# Editing an antibody against a YpoC-like domain-containing protein

Target, a YpoC-like domain-containing protein from Bacillales: MPIDGKRFDKEALSPYFTDWETKRETIEALYAQKDKRAAEKMRDAVEMYERLLELGGVETDVRSGREVYRLSPLNGDERLEFVKAKLTSHYAYVQLDALFGEMKKKAARLAVRLK

Starting antibody Fv (heavy chain H:, light chain L:, each numbered sequentially): VH: EVQLVQSGAEVKKPGESLKISCQAFGYTFTSLRIEWIRQMPGQGLEWIGLISLIFGFTNYNENFKGQATLSADKSSSTAYLQWSSLKASDTAMYFCARRYRNYVTGGALEYWGQGTMVTVSS VL: DVVMTQTPLSLPVTPGEPASISCTSGQSLLSSNGINREHWYLQKPGQSPKLLIYKASNRASGVPDRFSGSGSGTDFTLKISRVEAEDVGVYFCSQRHFGPLTFGQGTKLEIK

In silico complex, binder last:
Amino acid sequence: MPIDGKRFDKEALSPYFTDWETKRETIEALYAQKDKRAAEKMRDAVEMYERLLELGGVETDVRSGREVYRLSPLNGDERLEFVKAKLTSHYAYVQLDALFGEMKKKAARLAVRLK
Amino acid sequence: EVQLVQSGAEVKKPGESLKISCQAFGYTFTSLRIEWIRQMPGQGLEWIGLISLIFGFTNYNENFKGQATLSADKSSSTAYLQWSSLKASDTAMYFCARRYRNYVTGGALEYWGQGTMVTVSS
Amino acid sequence: DVVMTQTPLSLPVTPGEPASISCTSGQSLLSSNGINREHWYLQKPGQSPKLLIYKASNRASGVPDRFSGSGSGTDFTLKISRVEAEDVGVYFCSQRHFGPLTFGQGTKLEIK
């Protein structure tokens, strides 16, 4: 039987999570050096995170009838807005790393549930 | 459904301060995030800033830093815009708005209050 | 800040005729993931703005299919295939990529 009859493909997400793990050390080092390129790399990482939101697909929130991202962490839209507004701060990196980790866990749980 | 209800119109004199409110109704909010936009008579829309209670986070349009102060009360689901030392040029309609949670709309503002007209005159 | 420039600023239209509004941004609104963070709002006389189109081409809930958005990067267009009397108002494009939310100057659509 198909594992993802609802258009969820966990394998399509794996390269993005791997790419984050590869690049996060570079970003951490740039912040430690107070290198302004940290913000530029964080901007690229935010776009990668947003791509993951799209690839994870949407579901209808029964209360509002609105589409919501299946992989968005708790308060993810607000937390991401903070990251975007504070790209020069290492605190934005800490928050983005948390968002990636939480999303990865949600993806694993969703893949199991949909089998 | 979500509804944003703003406080009523105000008439002010130059030098007075302003505090207007935006109360959210509908399903339970897990966080309060409100953006503020003003529209001077016959003119376009200007973003003032946003507030979110989860981080105590505010983000202001640079043009309004030092004039606008955003605050909120989570227990009443109410956001406030304060404006110090009003000028006649601050005469405008003031809107609160918010995006939907988990914003698949790319940050678009889906919910708008009815507006609060503020008139500043001698 | 990203400047949004609308053309025209005034748009008188005969009912039943098409209308087109252009919006140009000062820098690309296309993210590397293929999403344009450009939106359109309609403010009818005496009302609050309402979301019309989001992410360049998606109609918001309840928006008639005579409205369509298109474009990518720096150039965006809102089209109304057949203008009706209820379409009167001011149309604003906007962006929210990084930085402050910014709006175009507005296009006042009116029946001539």

All structures here are computed, so every binding effect is a prediction rather than a measurement.

## Trial 1

H:Ile54 touches target Asn75 and Glu78, H:Val104 lies along Glu67 to Tyr69, and L:Phe98 nestles among Arg43, Val46, Lys84 and Leu87. Are H:Ile54 to Asn, H:Val104 to Trp and L:Phe98 to Tyr likely to make the binder stickier?

No, likely far less sticky, so the starting design stays. No reliable complex emerges. Tryptophan may crowd the target strand, but no single edit can be blamed.

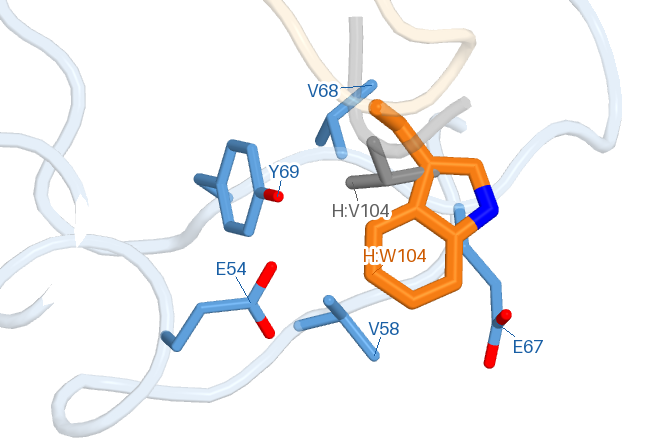
H:Val104 to Trp near target Glu67 to Tyr69, with the old side chain gray, the new orange and the target blue. Dashes in these pictures mark polar contacts in a single prediction; the description keeps to bonds found in a majority of the models.

## Trial 2

Is L:Phe98 to Arg, replacing the ring against target Arg43, Val46, Lys84 and Leu87, a gain-of-affinity edit?

No, predicted affinity falls, and the edit is dropped. Arginine touches only Arg43, probably trading nonpolar packing for charge repulsion.

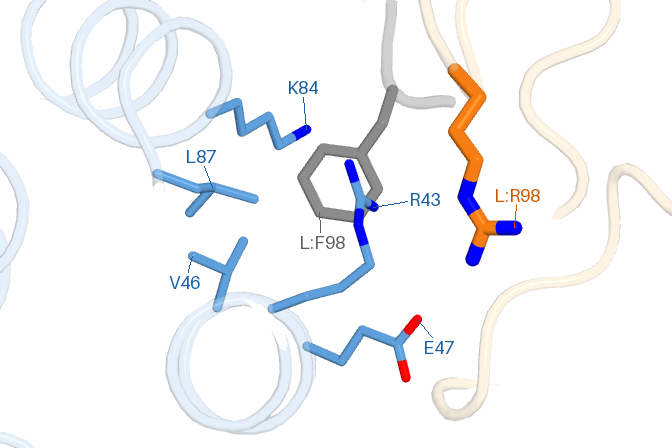
L:Phe98 to Arg near target Arg43, Val46, Lys84 and Leu87.

## Trial 3

H:Asn102 touches target Val68 and hydrogen-bonds to Ser72 and, through its backbone, Asp77. Would H:Asn102 to Arg bind better or worse than the best design so far?

Far worse, by prediction, so asparagine stays. The variant cannot be placed confidently; arginine may be too long for this polar niche.

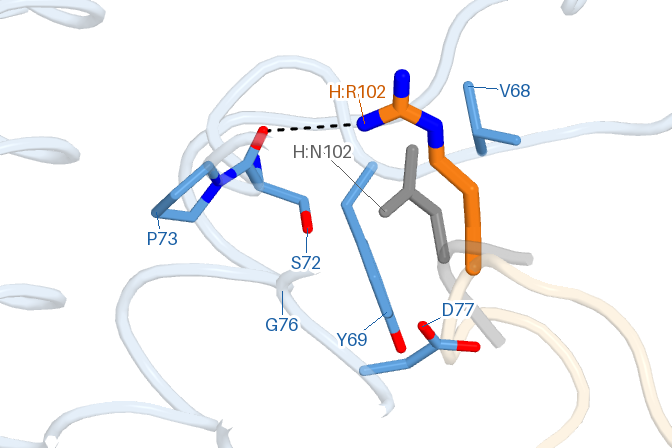
H:Asn102 to Arg near target Val68, Ser72 and Asp77.

## Trial 4

L:Asn33 hydrogen-bonds to the backbone of target Glu47 and touches Arg51. Does L:Asn33 to Phe weaken binding?

Predicted binding is stronger, in fact, and the edit is kept. The ring lies against Tyr16, Glu47, Met48 and Arg51, and this broader packing apparently outweighs the lost bond. L:Lys55 also gains a hydrogen bond to target Tyr69.

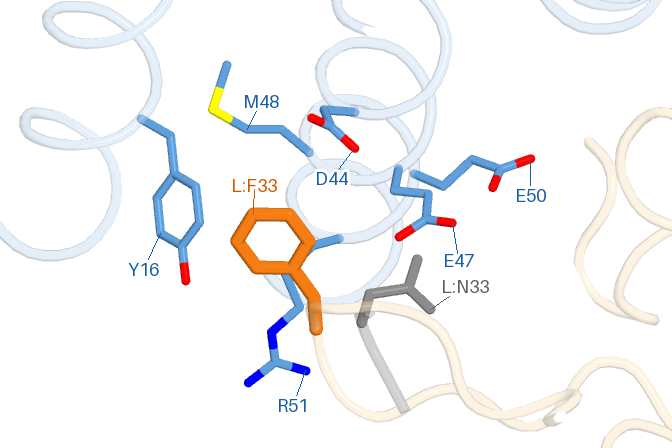
L:Asn33 to Phe near target Tyr16, Glu47, Met48 and Arg51.

## Trial 5

H:Phe55 contacts target Glu78, Arg79, Phe82 and Gln95, H:Tyr111 hydrogen-bonds to Arg66, and L:Arg96 grazes Glu81. Are H:Phe55 to Trp, H:Tyr111 to Arg and L:Arg96 to Tyr likely to make the binder stickier?

No, likely much less sticky, and all are dropped. L:Tyr96 hydrogen-bonds to Glu81, but H:Trp55 loses Glu78 and Phe82, and H:Arg111 leaves Arg66, perhaps repelled. Those losses may outweigh the gain.

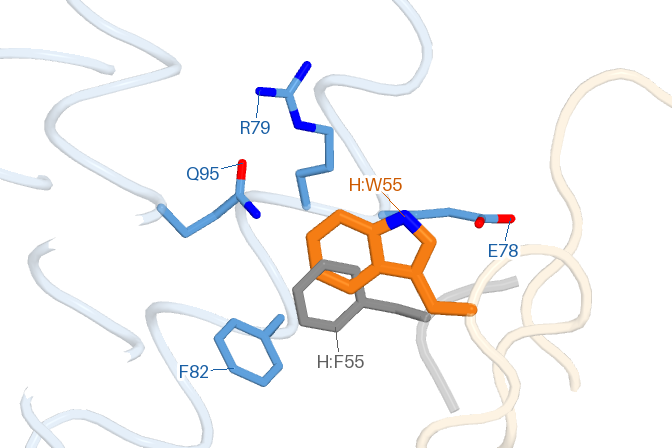
H:Phe55 to Trp near target Glu78, Arg79, Phe82 and Gln95.

## Trial 6

L:Ile35 rests against target Glu50 and Glu54. Does L:Ile35 to Val gain affinity?

No, it reduces predicted affinity, so isoleucine stays. The shorter valine reaches only Glu54, and nearby L:Phe33 shifts off target Tyr16 and Met48, possibly the real cost.

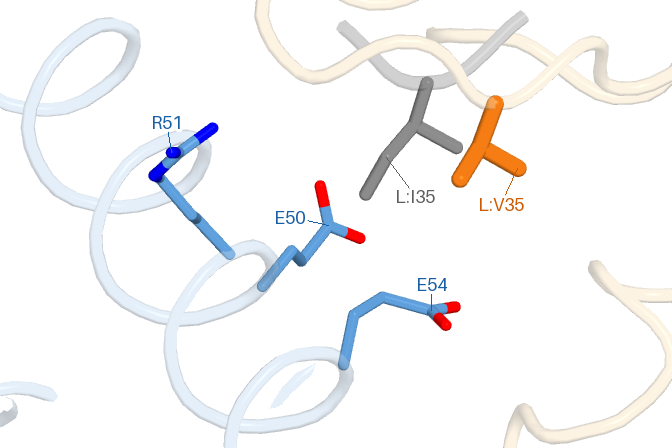
L:Ile35 to Val near target Glu50, Arg51 and Glu54.

## Trial 7

H:Tyr103 touches target Leu80 and hydrogen-bonds to the Asp77 backbone, while L:Arg96 grazes Glu81. Would H:Tyr103 to Ser with L:Arg96 to Lys bind better or worse?

Better, as modeled, and both carry forward. Serine only brushes Glu67 and Tyr69, but lysine forms a salt bridge with Glu81, and H:Asn102 pairs backbones with target Tyr69. The smaller serine may let its loop settle, though either edit could be responsible.

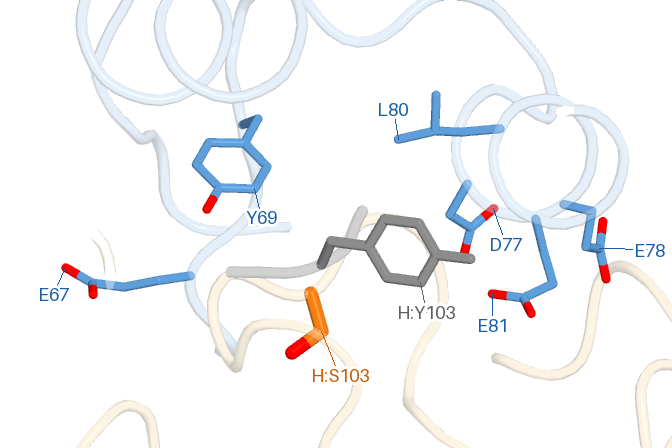
H:Tyr103 to Ser near target Glu67, Tyr69, Asp77 and Leu80.

## Trial 8

H:Phe57 meets target Phe82, and L:Phe98 covers Arg43, Val46, Lys84 and Leu87. Do H:Phe57 to Val and L:Phe98 to Pro weaken the binder?

Yes, it is predicted to be far weaker, and neither is kept. No dependable pose results, plausibly because removing both rings strips away too much packing.

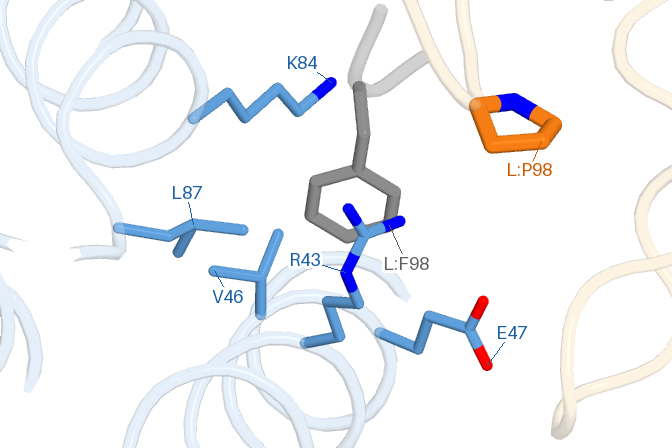
L:Phe98 to Pro, overlaid on the earlier design's pose, near target Val46 and Leu87.

## Trial 9

H:Ile54 touches target Asn75 and Glu78, and H:Asn59 skims Ala85. Are H:Ile54 to Leu and H:Asn59 to Tyr likely to add stickiness?

No, binding is likely unchanged, and both are set aside. Leucine keeps the same partners, and tyrosine's packing against Ala85 brings no evident benefit.

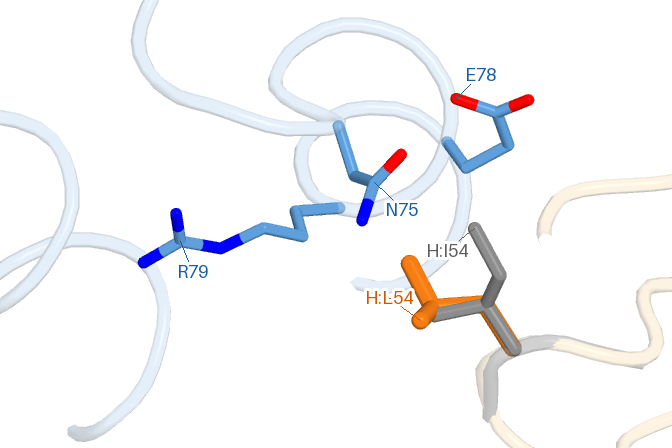
H:Ile54 to Leu near target Asn75, Glu78 and Arg79.

## Trial 10

Is H:Ile54 to Leu alone, against target Asn75 and Glu78, a gain-of-affinity edit?

No, predicted affinity holds level, so isoleucine stays. Both contacts persist, suggesting that these equally sized nonpolar side chains are interchangeable here.

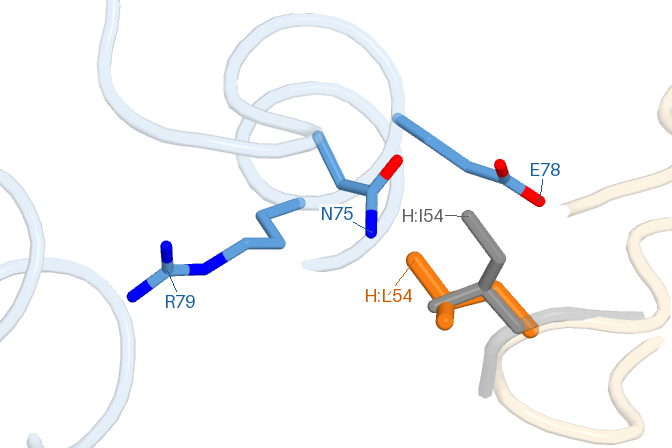
H:Ile54 to Leu beside target Asn75, Glu78 and Arg79.

## Trial 11

H:Ser52 scarcely reaches target Glu78, while L:His97 touches Glu47 and hydrogen-bonds to Glu50. Would H:Ser52 to Leu with L:His97 to Tyr bind better or worse?

Better, by prediction, and both are kept. Leucine packs against Glu78, Glu81 and Phe82, probably filling unused space. Tyrosine retains histidine's contacts and adds Lys84.

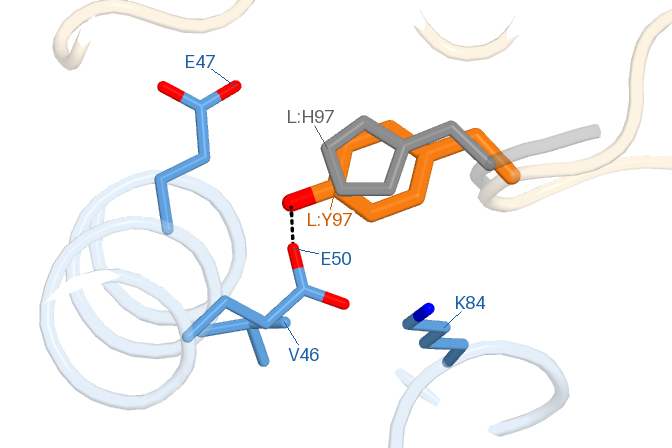
L:His97 to Tyr near target Glu47, Glu50 and Lys84.

## Trial 12

L:Ile35 now rests only on target Glu54. Does L:Ile35 to Val weaken this binder?

Not weaker, just about equivalent in the prediction, and it is not adopted. Valine hardly reaches Glu54, but this time L:Phe33 keeps its contacts, which may explain the difference from trial 6.

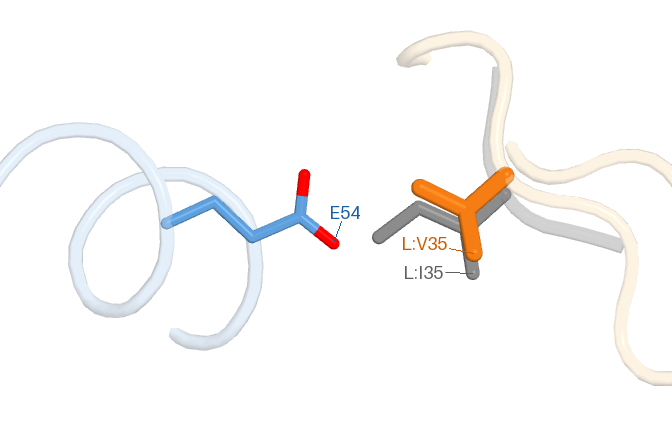
L:Ile35 to Val near target Glu54.

## Trial 13

H:Thr30 hydrogen-bonds to target Asn75, and H:Arg99 brushes Asp77. Are H:Thr30 to Arg and H:Arg99 to Glu likely to make the binder stickier?

No, likely unchanged, and neither is kept. The hydrogen bond disappears and glutamate sits near the similarly charged Asp77. The contacts do not explain why this is tolerated.

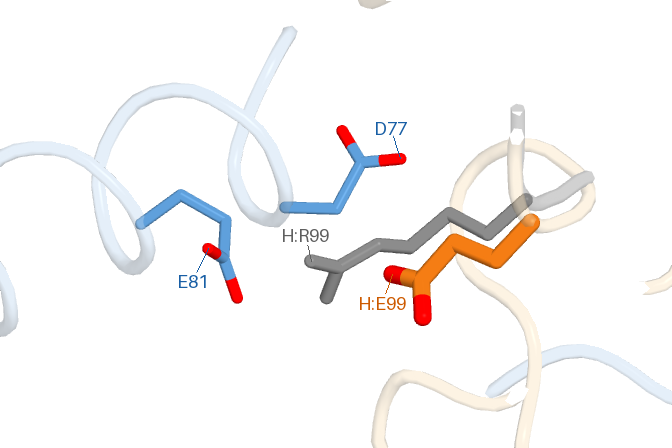
H:Arg99 to Glu near target Asp77 and Glu81.

## Trial 14

H:Phe55 contacts target Arg79, Phe82 and Gln95, while L:Lys55 salt-bridges to Glu54 and hydrogen-bonds to Tyr69. Do H:Phe55 to Met and L:Lys55 to Val gain affinity?

No, computed affinity drops, and both are discarded. Methionine packs against Glu78, Arg79 and Phe82, but valine makes no lasting contact, and H:Asn102 loses hydrogen bonds. The lost polar links are a plausible cause.

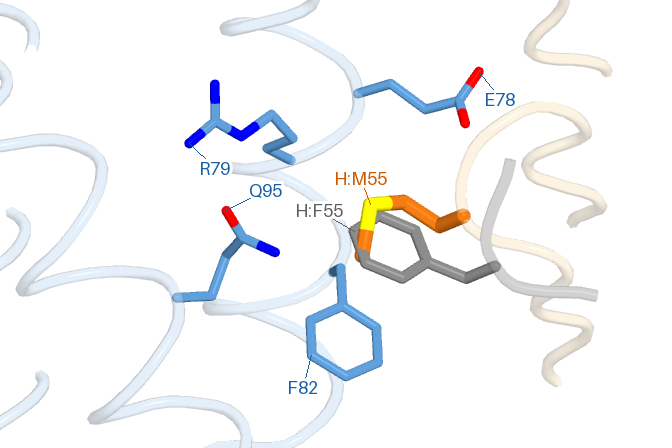
H:Phe55 to Met near target Glu78, Arg79, Phe82 and Gln95.

## Trial 15

H:Arg101 lightly touches target Val68, Leu74, Asn75 and Asp77. Would H:Arg101 to Ala bind better or worse?

Neither: predicted binding is about the same, and arginine stays. Alanine still grazes Val68 and Asp77, so the long side chain seems to add little in this design.

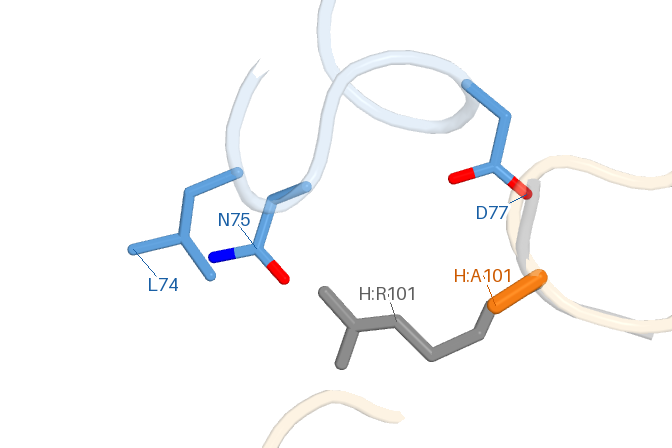
H:Arg101 to Ala near target Leu74, Asn75 and Asp77.

## Trial 16

H:Arg99 brushes target Asp77, and L:Ala60 has no stable contact. H:Tyr100 hydrogen-bonds to target Asp61 and Ser64 and touches Arg66 and Val68. Do H:Arg99 to Pro, H:Tyr100 to His and L:Ala60 to Phe weaken binding?

Predicted binding is stronger, in fact, and all carry forward. Histidine bonds to Asp61, Ser64 and now Arg66, which phenylalanine also packs against. Proline only skims Glu78, but H:Arg33 gains a salt bridge there. Any of these changes may contribute.

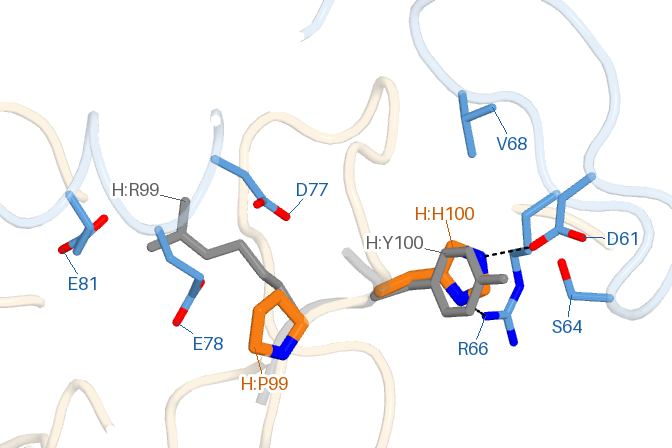
H:Tyr100 to His and H:Arg99 to Pro near target Asp61, Ser64, Arg66 and Glu78.

## Trial 17

L:Ser32 and L:Tyr97 both hydrogen-bond to target Glu47. Are L:Ser32 to Pro and L:Tyr97 to His likely to add stickiness?

No, binding is likely unchanged, and neither is kept. Proline merely rests on Glu47, but histidine bonds to Glu50 and L:Arg37 gains a salt bridge to Glu47, perhaps compensating.

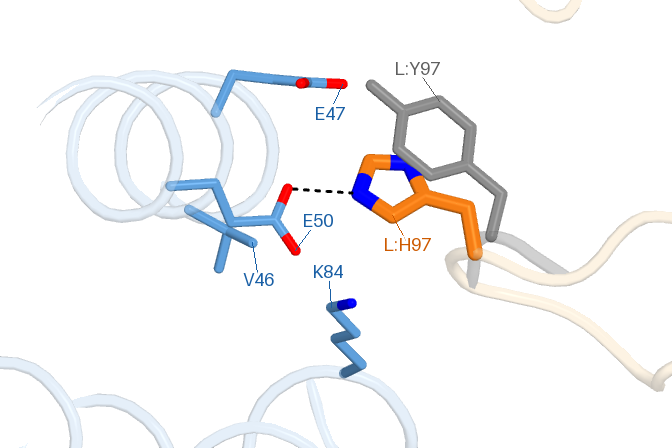
L:Tyr97 to His near target Glu47, Glu50 and Lys84.

## What this target wants

The overall best design comes from trial 16 and also carries the edits of trials 4, 7 and 11. It is predicted to bind far better than the start.

Its sequence: VH: EVQLVQSGAEVKKPGESLKISCQAFGYTFTSLRIEWIRQMPGQGLEWIGLILLIFGFTNYNENFKGQATLSADKSSSTAYLQWSSLKASDTAMYFCARPHRNSVTGGALEYWGQGTMVTVSS VL: DVVMTQTPLSLPVTPGEPASISCTSGQSLLSSFGINREHWYLQKPGQSPKLLIYKASNRFSGVPDRFSGSGSGTDFTLKISRVEAEDVGVYFCSQKYFGPLTFGQGTKLEIK

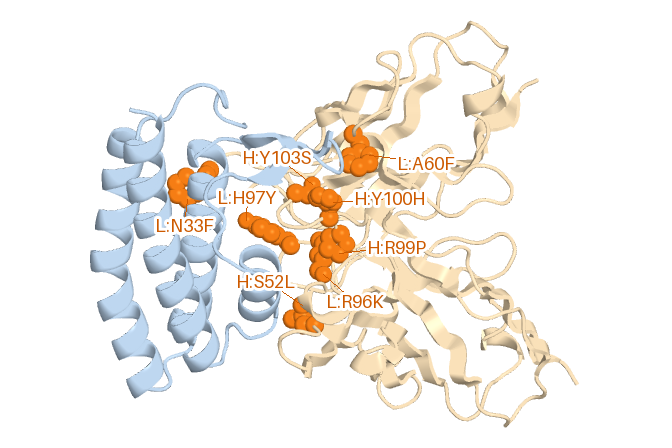
The final complex, with the target pale blue, the binder pale orange and changed side chains as orange spheres.

The predictions favor nonpolar packing along the target's helices: L:Phe33 at Tyr16 and Met48, L:Phe98 at Val46 and Leu87, and H:Leu52, H:Phe55 and H:Phe57 around Phe82. Positive side chains match the target's glutamates, with H:Arg33 and L:Lys96 at Glu81, L:Arg37 at Glu50 and L:Lys55 at Glu54.

They also favor compact H:Asn102 and H:Val104 along the target's Glu67 to Tyr69 strand, and rings around its Arg66, supplied by H:His100, H:Tyr111 and L:Phe60.

They disfavor arginine at L:98 or H:102 and, less certainly because the edits came in groups, removing interface rings or the L:Lys55 salt bridge. H:54, H:99 and H:101 appear more forgiving.